User: How can a nanobody grip a site where greasy side chains lie among charged ones and exposed backbone? The target is the chemotaxis protein CheW from a Planctomycetales bacterium.

Target: MVAMTQDRVCIGADEVQLVTFYCGDVLLGLRIEQVQEINRQTTVTPVPEASDFVSGAINLRGELATVIDLNKVLGLARPSITKKTRNVMVTQEKELIGLLVDSVSDIITVPVTDLVESPANVIGIDARFFQKVYVTPDNIVVLLELDEVIQQNE

Starting nanobody: EVQLVESGGGLVQPGGSLRLSCTTSTSNFRSYEMGWYRQAPGKQRELVASIILEVFTDYADSMKGRFTISRDNARNTVFLEMNNLTTEDTAVYYCNAGTAELGAGDEEYWGQGTQVTVSS

Modelled complex:
């Protein structure tokens, strides 16, 4: 088996795979092609003069990656790092960025037509950070707007 | 309780290959992060490889390209294929099932280990 980051987006055009993860009680999702890897490297090097939303930086195989505290961006509490804490690594404009999350959950396959517009601020998170949700009988998956999250770092 | 049973260790010459297997007893194998660790005499236990969400793998830098982790959820089994072995790979190899799912607690289970000896 090879790493998923190279070929995992071979599904049909009317479905999408979501990598899902938690910040607090909020279940979030990104399309799987947005995720480069998930790792346990939660000890970070401080970055001088970085915004409050930056947890620090990590070195991934010789490349420096900024780690964003996703809970802080979303206005959610983060009491501590645990064994479940992960970095969800993404690439934005050729820059490698980590999203610090409380835990990962699953990869789910959903029809694109099941992704619906969310009523503003229904789940206590600023609606600019997500535009679509996927509603299940048990939960709501909030599709994270990655560009908006990363702009907070500026 | 989760039981982990490793097999496939043994004596091999440098440059050789081995395939380790670890079979688990859990009813929700899919939800665990599965991994292989090793401990050489006089050294601390170190990560060799892990796999989460069936497809996201993580390898120690020195193992990349030589070792491959995979899992078969239907058989509750995780594998480690080890190629181009050197004497530095001599160690006891342990299977690990770690917590992946929110709300499942901080459960972590270890196998008893299987010896890999690389010797000419």
């Amino acid at each position: 088996m090879v790493a998923m980051t190279q070929d995992r987006v071979c599904i049909g055009a009317d479905e999408v795979q979501l990598v899902t993860f938690y910040c607090g009680d909020v279940l979030l999702g990104l399309r799987i092609e947005q995720v480069q890897e998930i790792n346990r490297q939660t000890t970070v090097t401080p970055v001088p003069e970085a915004s409050d939303f930056v947890s620090g930086a990590i070195n991934l195989r010789g490349e420096l990656a900024t780690v964003i505290d996703l809970n802080k961006v979303l206005g959610l509490a983060r009491p501590s790092i645990t064994k479940k804490t992960r970095n969800v690594m993404v690439t934005q404009e050729k820059e490698l960025i980590g999203l610090l999350v409380d835990s990962v959950s699953d990869i789910i396959t959903v029809p694109v037509t099941d992704l619906v517009e969310s009523p503003a601020n229904v789940i206590g998170i600023d609606a600019r950070f997500f535009q679509k949700v996927y509603v299940t009988p048990d939960n709501i998956v909030v599709l994270l707007e990655l560009d908006e999250v990363i702009q907070q770092n500026e | 309780e989760v039981q982990l049973v490793e097999s496939g260790g043994g004596l091999v010459q440098p440059g050789g290959s081995l395939r380790l297997s670890c079979t688990t007893s859990t009813s929700n194998f899919r939800s665990y992060e599965m991994g292989w660790y090793r401990q050489a005499p006089g050294k601390q236990r170190e990560l060799v490889a892990s796999i989460i969400l069936e497809v996201f793998t993580d390898y120690a830098d020195s193992m990349k390209g030589r070792f491959t982790i995979s899992r078969d959820n239907a058989r509750n089994t995780v594998f480690l294929e080890m190629n181009n072995l050197t004497t530095e790979d001599t160690a006891v190899y342990y299977c690990n099932a770690g917590t992946a799912e929110l709300g499942a607690g901080d459960e972590e289970y270890w196998g008893q280990g299987t010896q890999v000896t690389v010797s000419s």

Model: It has to cover nonpolar surface while giving partners to polar groups that lose their water. All structures and binding effects here are computed, and none has been tested experimentally. Residues are numbered sequentially along each chain, without an antibody scheme. Each design is compared with its parent, the best so far.

User: Binder Thr99 in CDR3 only grazes target Lys84. What does T99F do?

Model: The change is favored by the calculation, and this design becomes the parent. Phe99 rests against target Lys83 and Lys84, probably using the hydrocarbon stems of the lysines as a packing surface.

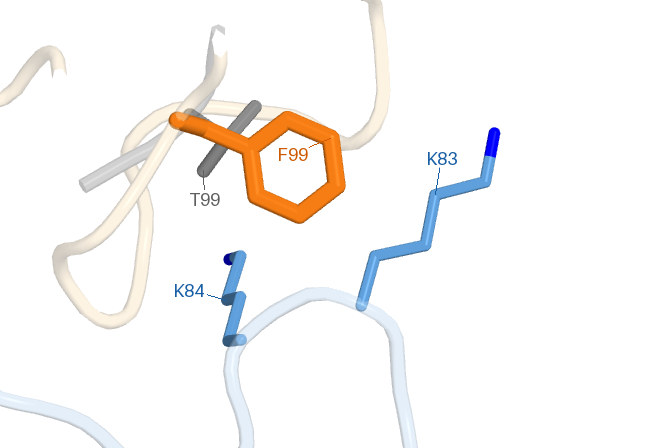
T99F is shown beside target Lys83 and Lys84, with the old side chain gray, the new one orange and target residues blue. Here and below, any dashes link polar atoms that lie close in one sampled model; the discussion ignores those that don't recur across predictions.

User: The binder's Asp106 brushes the same lysines. What about D106W?

Model: It comes out behind in the prediction. Trp106 lies against target Lys83, but the binder shifts: its Arg30 loses a salt bridge to the target's Asp106, and its Ile52 leaves target Val104. Accommodating the bulky ring may cost more than it gains.

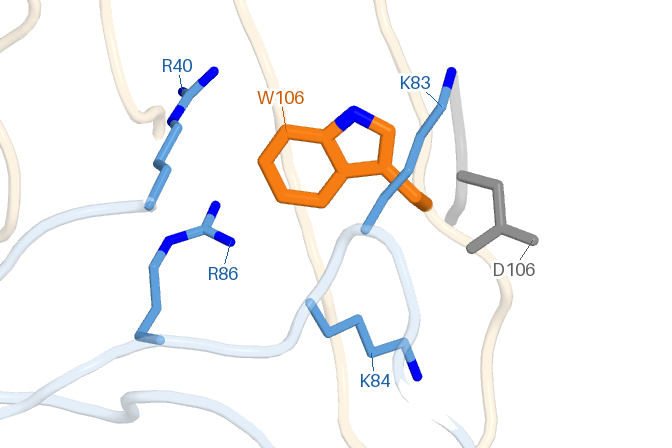
D106W is shown with target Arg40, Lys83, Lys84 and Arg86.

User: In CDR2, Leu53 contacts target Asp106 and Ile107, while Gly103 in CDR3 skims target Lys84. How does L53T/G103S fare?

Model: The calculation disfavors the pair. Thr53 keeps only Ile107 and Ser103 has no lasting contact, although binder Phe56 gains target Ile32 and Ile107. Reduced packing at 53 could be responsible, but the two changes are not separated.

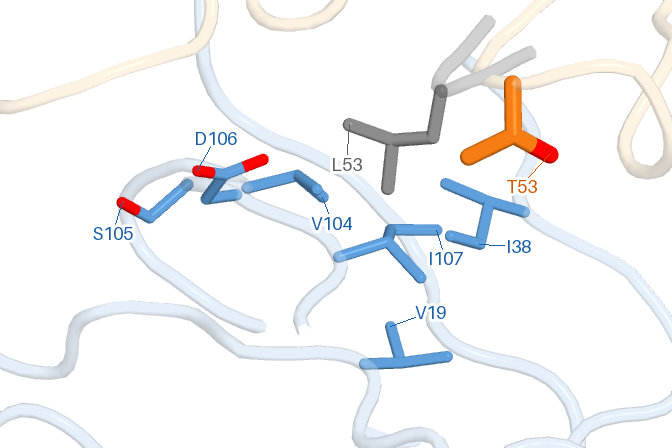
L53T is shown near target Val104, Asp106 and Ile107.

User: Binder Glu101 hydrogen-bonds through its backbone to target Lys84. What happens with E101R?

Model: It comes out about level, so the parent stays. In a shifted pose, Arg101 contacts target Val104 and Ser105, hydrogen-bonds to the latter's backbone and forms a salt bridge with target Asp106. The contacts do not explain why this brings no advantage.

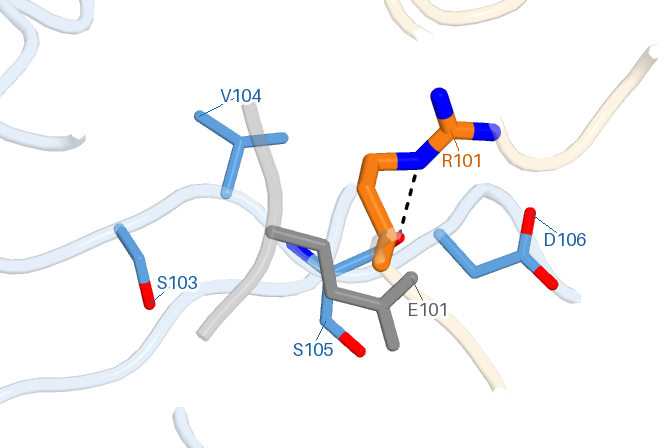
E101R appears alongside target Ser103 through Asp106.

User: Binder Phe56 in CDR2 sits against target Val19, Val35, Glu37 and Ile38. And F56L?

Model: That design falls far behind in the prediction. No reliable binding arrangement emerges, so there are no new contacts to read. Leucine may be too small to replace the ring on this largely nonpolar patch.

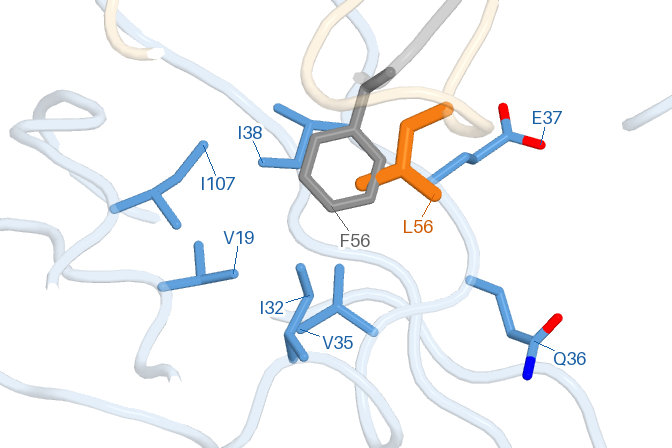
F56L is shown among target Val19, Ile32, Val35 and Ile38.

User: What does L53V do, given binder Leu53's contacts with target Asp106 and Ile107?

Model: It is disfavored, and the model cannot place the binder with confidence. Valine, like threonine, is shorter and branches near the backbone, so it may lack leucine's reach.

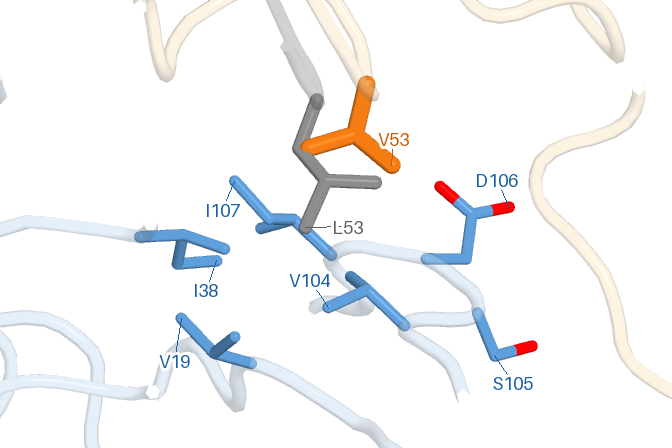
L53V appears with target Val104, Asp106 and Ile107.

User: And L53R, replacing the same leucine beside target Asp106 and Ile107?

Model: This comes out behind too. The placement is uncertain, so no salt bridge to the aspartate can be claimed. Taken together, the variants suggest that position 53 needs both reach and nonpolar character.

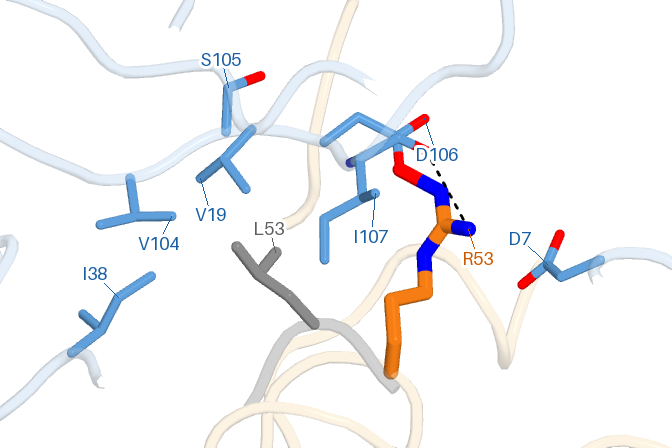
L53R is drawn with target Asp7, Asp106 and Ile107.

User: Binder Ile52 touches target Ile38 and Val104. How does I52Q do?

Model: The calculation disfavors it and finds no dependable pose. Glutamine probably brings a polar amide to side chains that cannot hydrogen-bond with it.

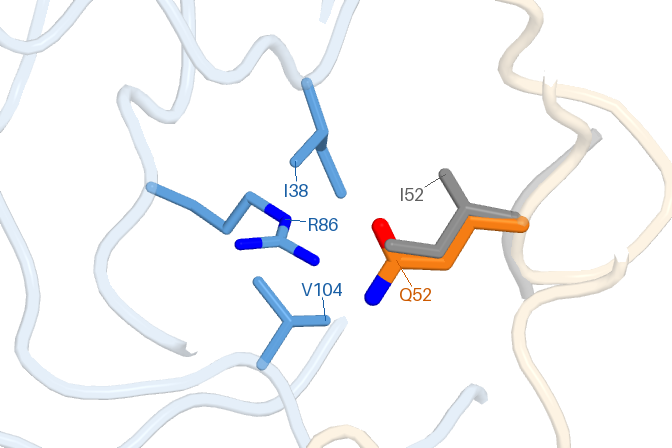
I52Q is shown with target Ile38, Arg86 and Val104.

User: In CDR3, Gly98 has no stable contact, while Leu102 touches target Tyr22 and makes a backbone hydrogen bond to target Ser103. What about G98D/L102R?

Model: The pair comes out ahead, and both changes join Phe99 in the parent. Asp98 forms salt bridges with target Arg40 and Lys83. Arg102 keeps the Tyr22 contact, hydrogen-bonds to the backbone of target Gly24 and pairs with target Asp25. Matching local charges probably helps, though neither change can be credited alone.

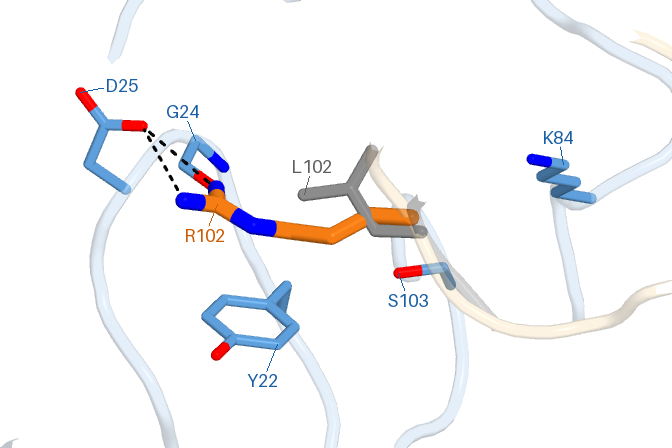
L102R appears with target Tyr22, Gly24 and Asp25.

User: E101R/R102P replaces that arginine along with binder Glu101, whose backbone bonds to target Lys84. What follows?

Model: This design is strongly disfavored. Arg101 pairs with target Asp106 and hydrogen bonds appear elsewhere, but Pro102 retains only Tyr22. Since E101R is about neutral in the earlier parent, proline is the likelier cause: it drops the links to Gly24 and Asp25 and constrains the loop.

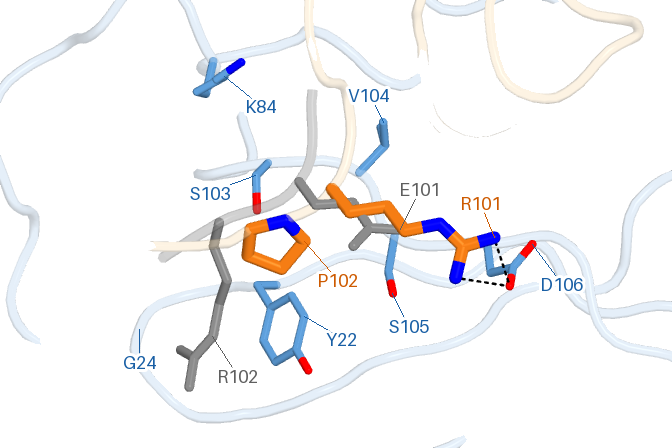
E101R/R102P is shown near target Tyr22, Gly24, Lys84 and Asp106.

User: Binder Glu108 forms a salt bridge with target Lys83. What is the effect of E108K?

Model: It lands far behind in the prediction, with no trustworthy pose. Reversing the charge presumably turns attraction into repulsion beside this basic loop.

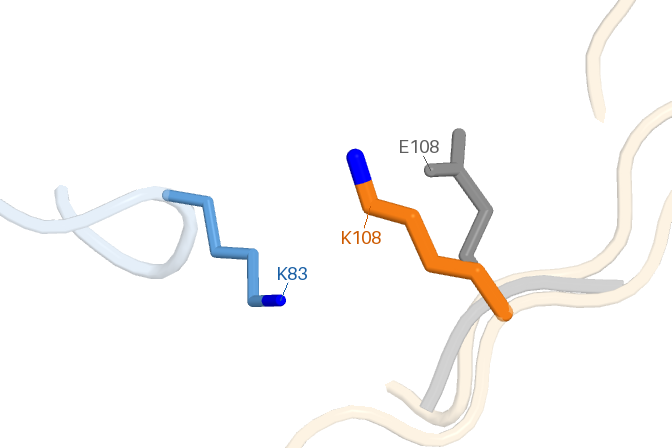
E108K is drawn with target Lys83.

User: Binder Ala100 makes only glancing contact with target Lys84, Arg86, Ser103 and Val104. How about A100I?

Model: The calculation favors it, and it is carried forward. Ile100 settles against target Val104. The added nonpolar packing seems to outweigh the loss of the salt bridge between binder Asp98 and target Lys83.

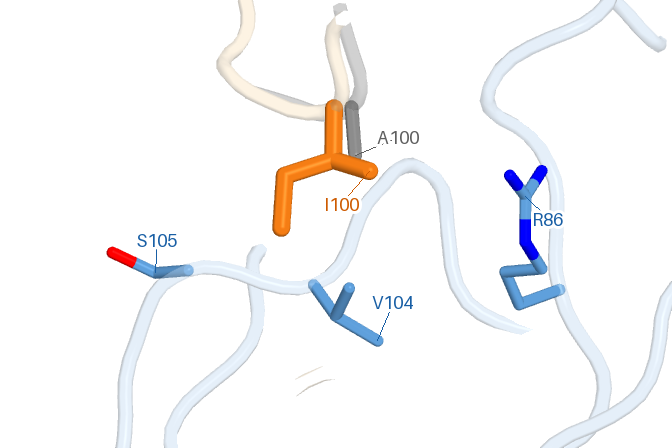
A100I appears beside target Arg86, Val104 and Ser105.

User: Binder Ile52 lies against target Ile38 and Val104, and binder Glu108 pairs with target Lys83. What does I52F/E108A give?

Model: A design that comes out far behind. Phe52 keeps both neighbors, but Ala108 scarcely reaches Lys83, and binder Glu101 loses its backbone bond. New salt bridges from binder Asp98 to target Lys83 and Lys84 do not rescue it. Losing the acid at 108 would fit the E108K result, though crowding by the ring may contribute.

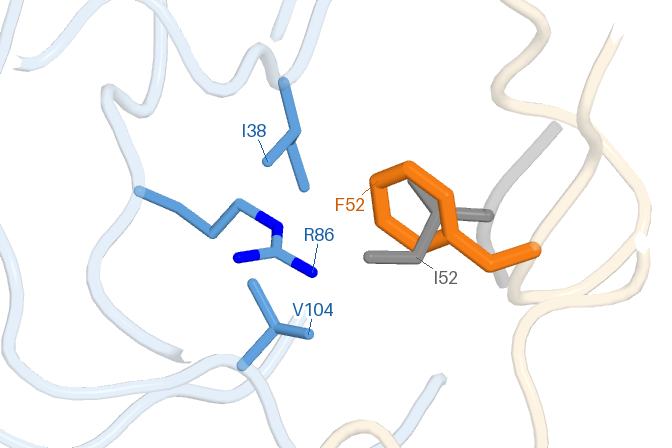
I52F is shown among target Ile38, Arg86 and Val104.

User: Binder Arg102 engages target Tyr22, Gly24 and Asp25. What happens with R102Y?

Model: It is disfavored by the calculation. Tyr102 instead lies against target Thr82 and Lys84, with a backbone hydrogen bond to target Ser103, and neighboring loop contacts rearrange. As with proline, giving up Gly24 and Asp25 is a plausible cost.

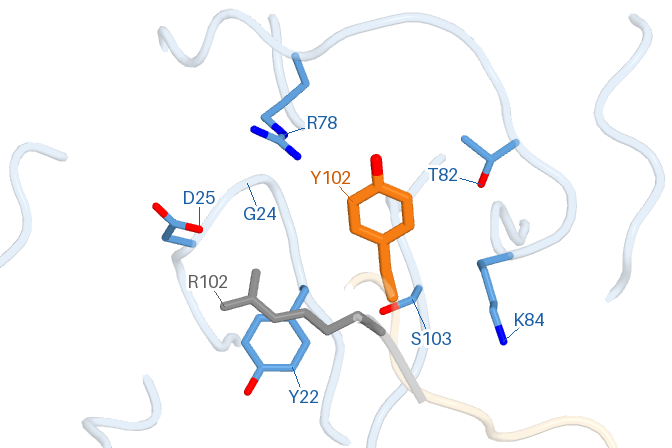
R102Y is drawn with target Tyr22, Asp25, Thr82 and Lys84.

User: Binder Asp58 in CDR2 has only marginal contact with target Asn39. And D58N?

Model: This comes out ahead and becomes the parent. Asn58 fits against Asn39 and hydrogen-bonds to the backbone of target Ile38, while binder Asp106 gains contact with target Lys83. The amide can donate a hydrogen bond where aspartate cannot, and removing a negative charge near target Glu37 may also help.

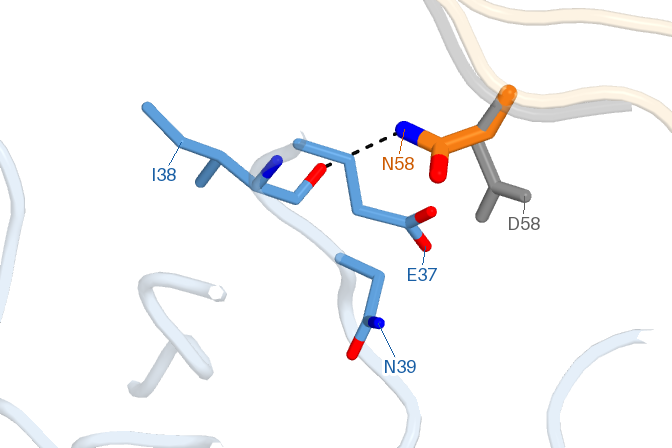
D58N appears with target Glu37, Ile38 and Asn39.

User: Which design is best overall?

Model: The one carrying D58N/G98D/T99F/A100I/L102R. It comes out far ahead of the start in the prediction, with a confidently modeled interface.

Final nanobody: EVQLVESGGGLVQPGGSLRLSCTTSTSNFRSYEMGWYRQAPGKQRELVASIILEVFTNYADSMKGRFTISRDNARNTVFLEMNNLTTEDTAVYYCNADFIERGAGDEEYWGQGTQVTVSS

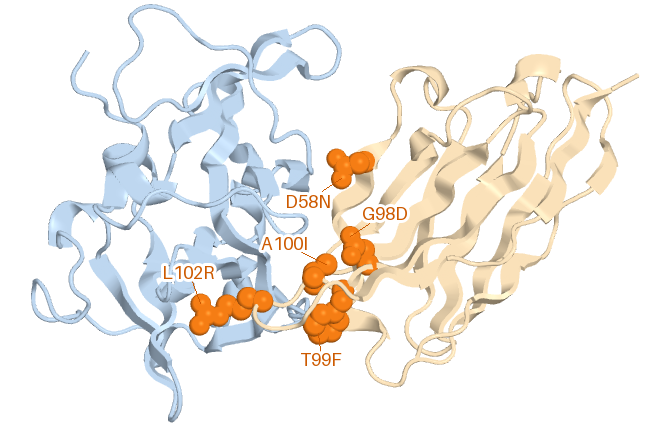
The final complex is shown with the target pale blue, the binder pale orange and side chains that differ from the start as orange spheres.

User: So what does this target want from a binder?

Model: The predictions favor a nonpolar core against the target's strands: binder Ile52 and Leu53 over target Ile38, Val104 and Ile107, an aromatic ring at 56 by target Val19 and Val35, and isoleucine at 100 against Val104. A neutral amide at binder position 58 suits the nearby backbone, and phenylalanine is preferred to threonine at 99.

Around that core, they favor locally matched charges. Binder Glu33, Asp98 and Glu108 meet the basic patch of target Arg40, Lys83 and Arg86, while binder Arg30 and Arg102 pair with target Asp106 and Asp25, respectively.

On the binder, the predictions argue against shrinking Phe56, shortening Leu53, making 52 or 53 polar, placing tryptophan at 106, replacing Arg102 with tyrosine or proline, and reversing the charge at 108.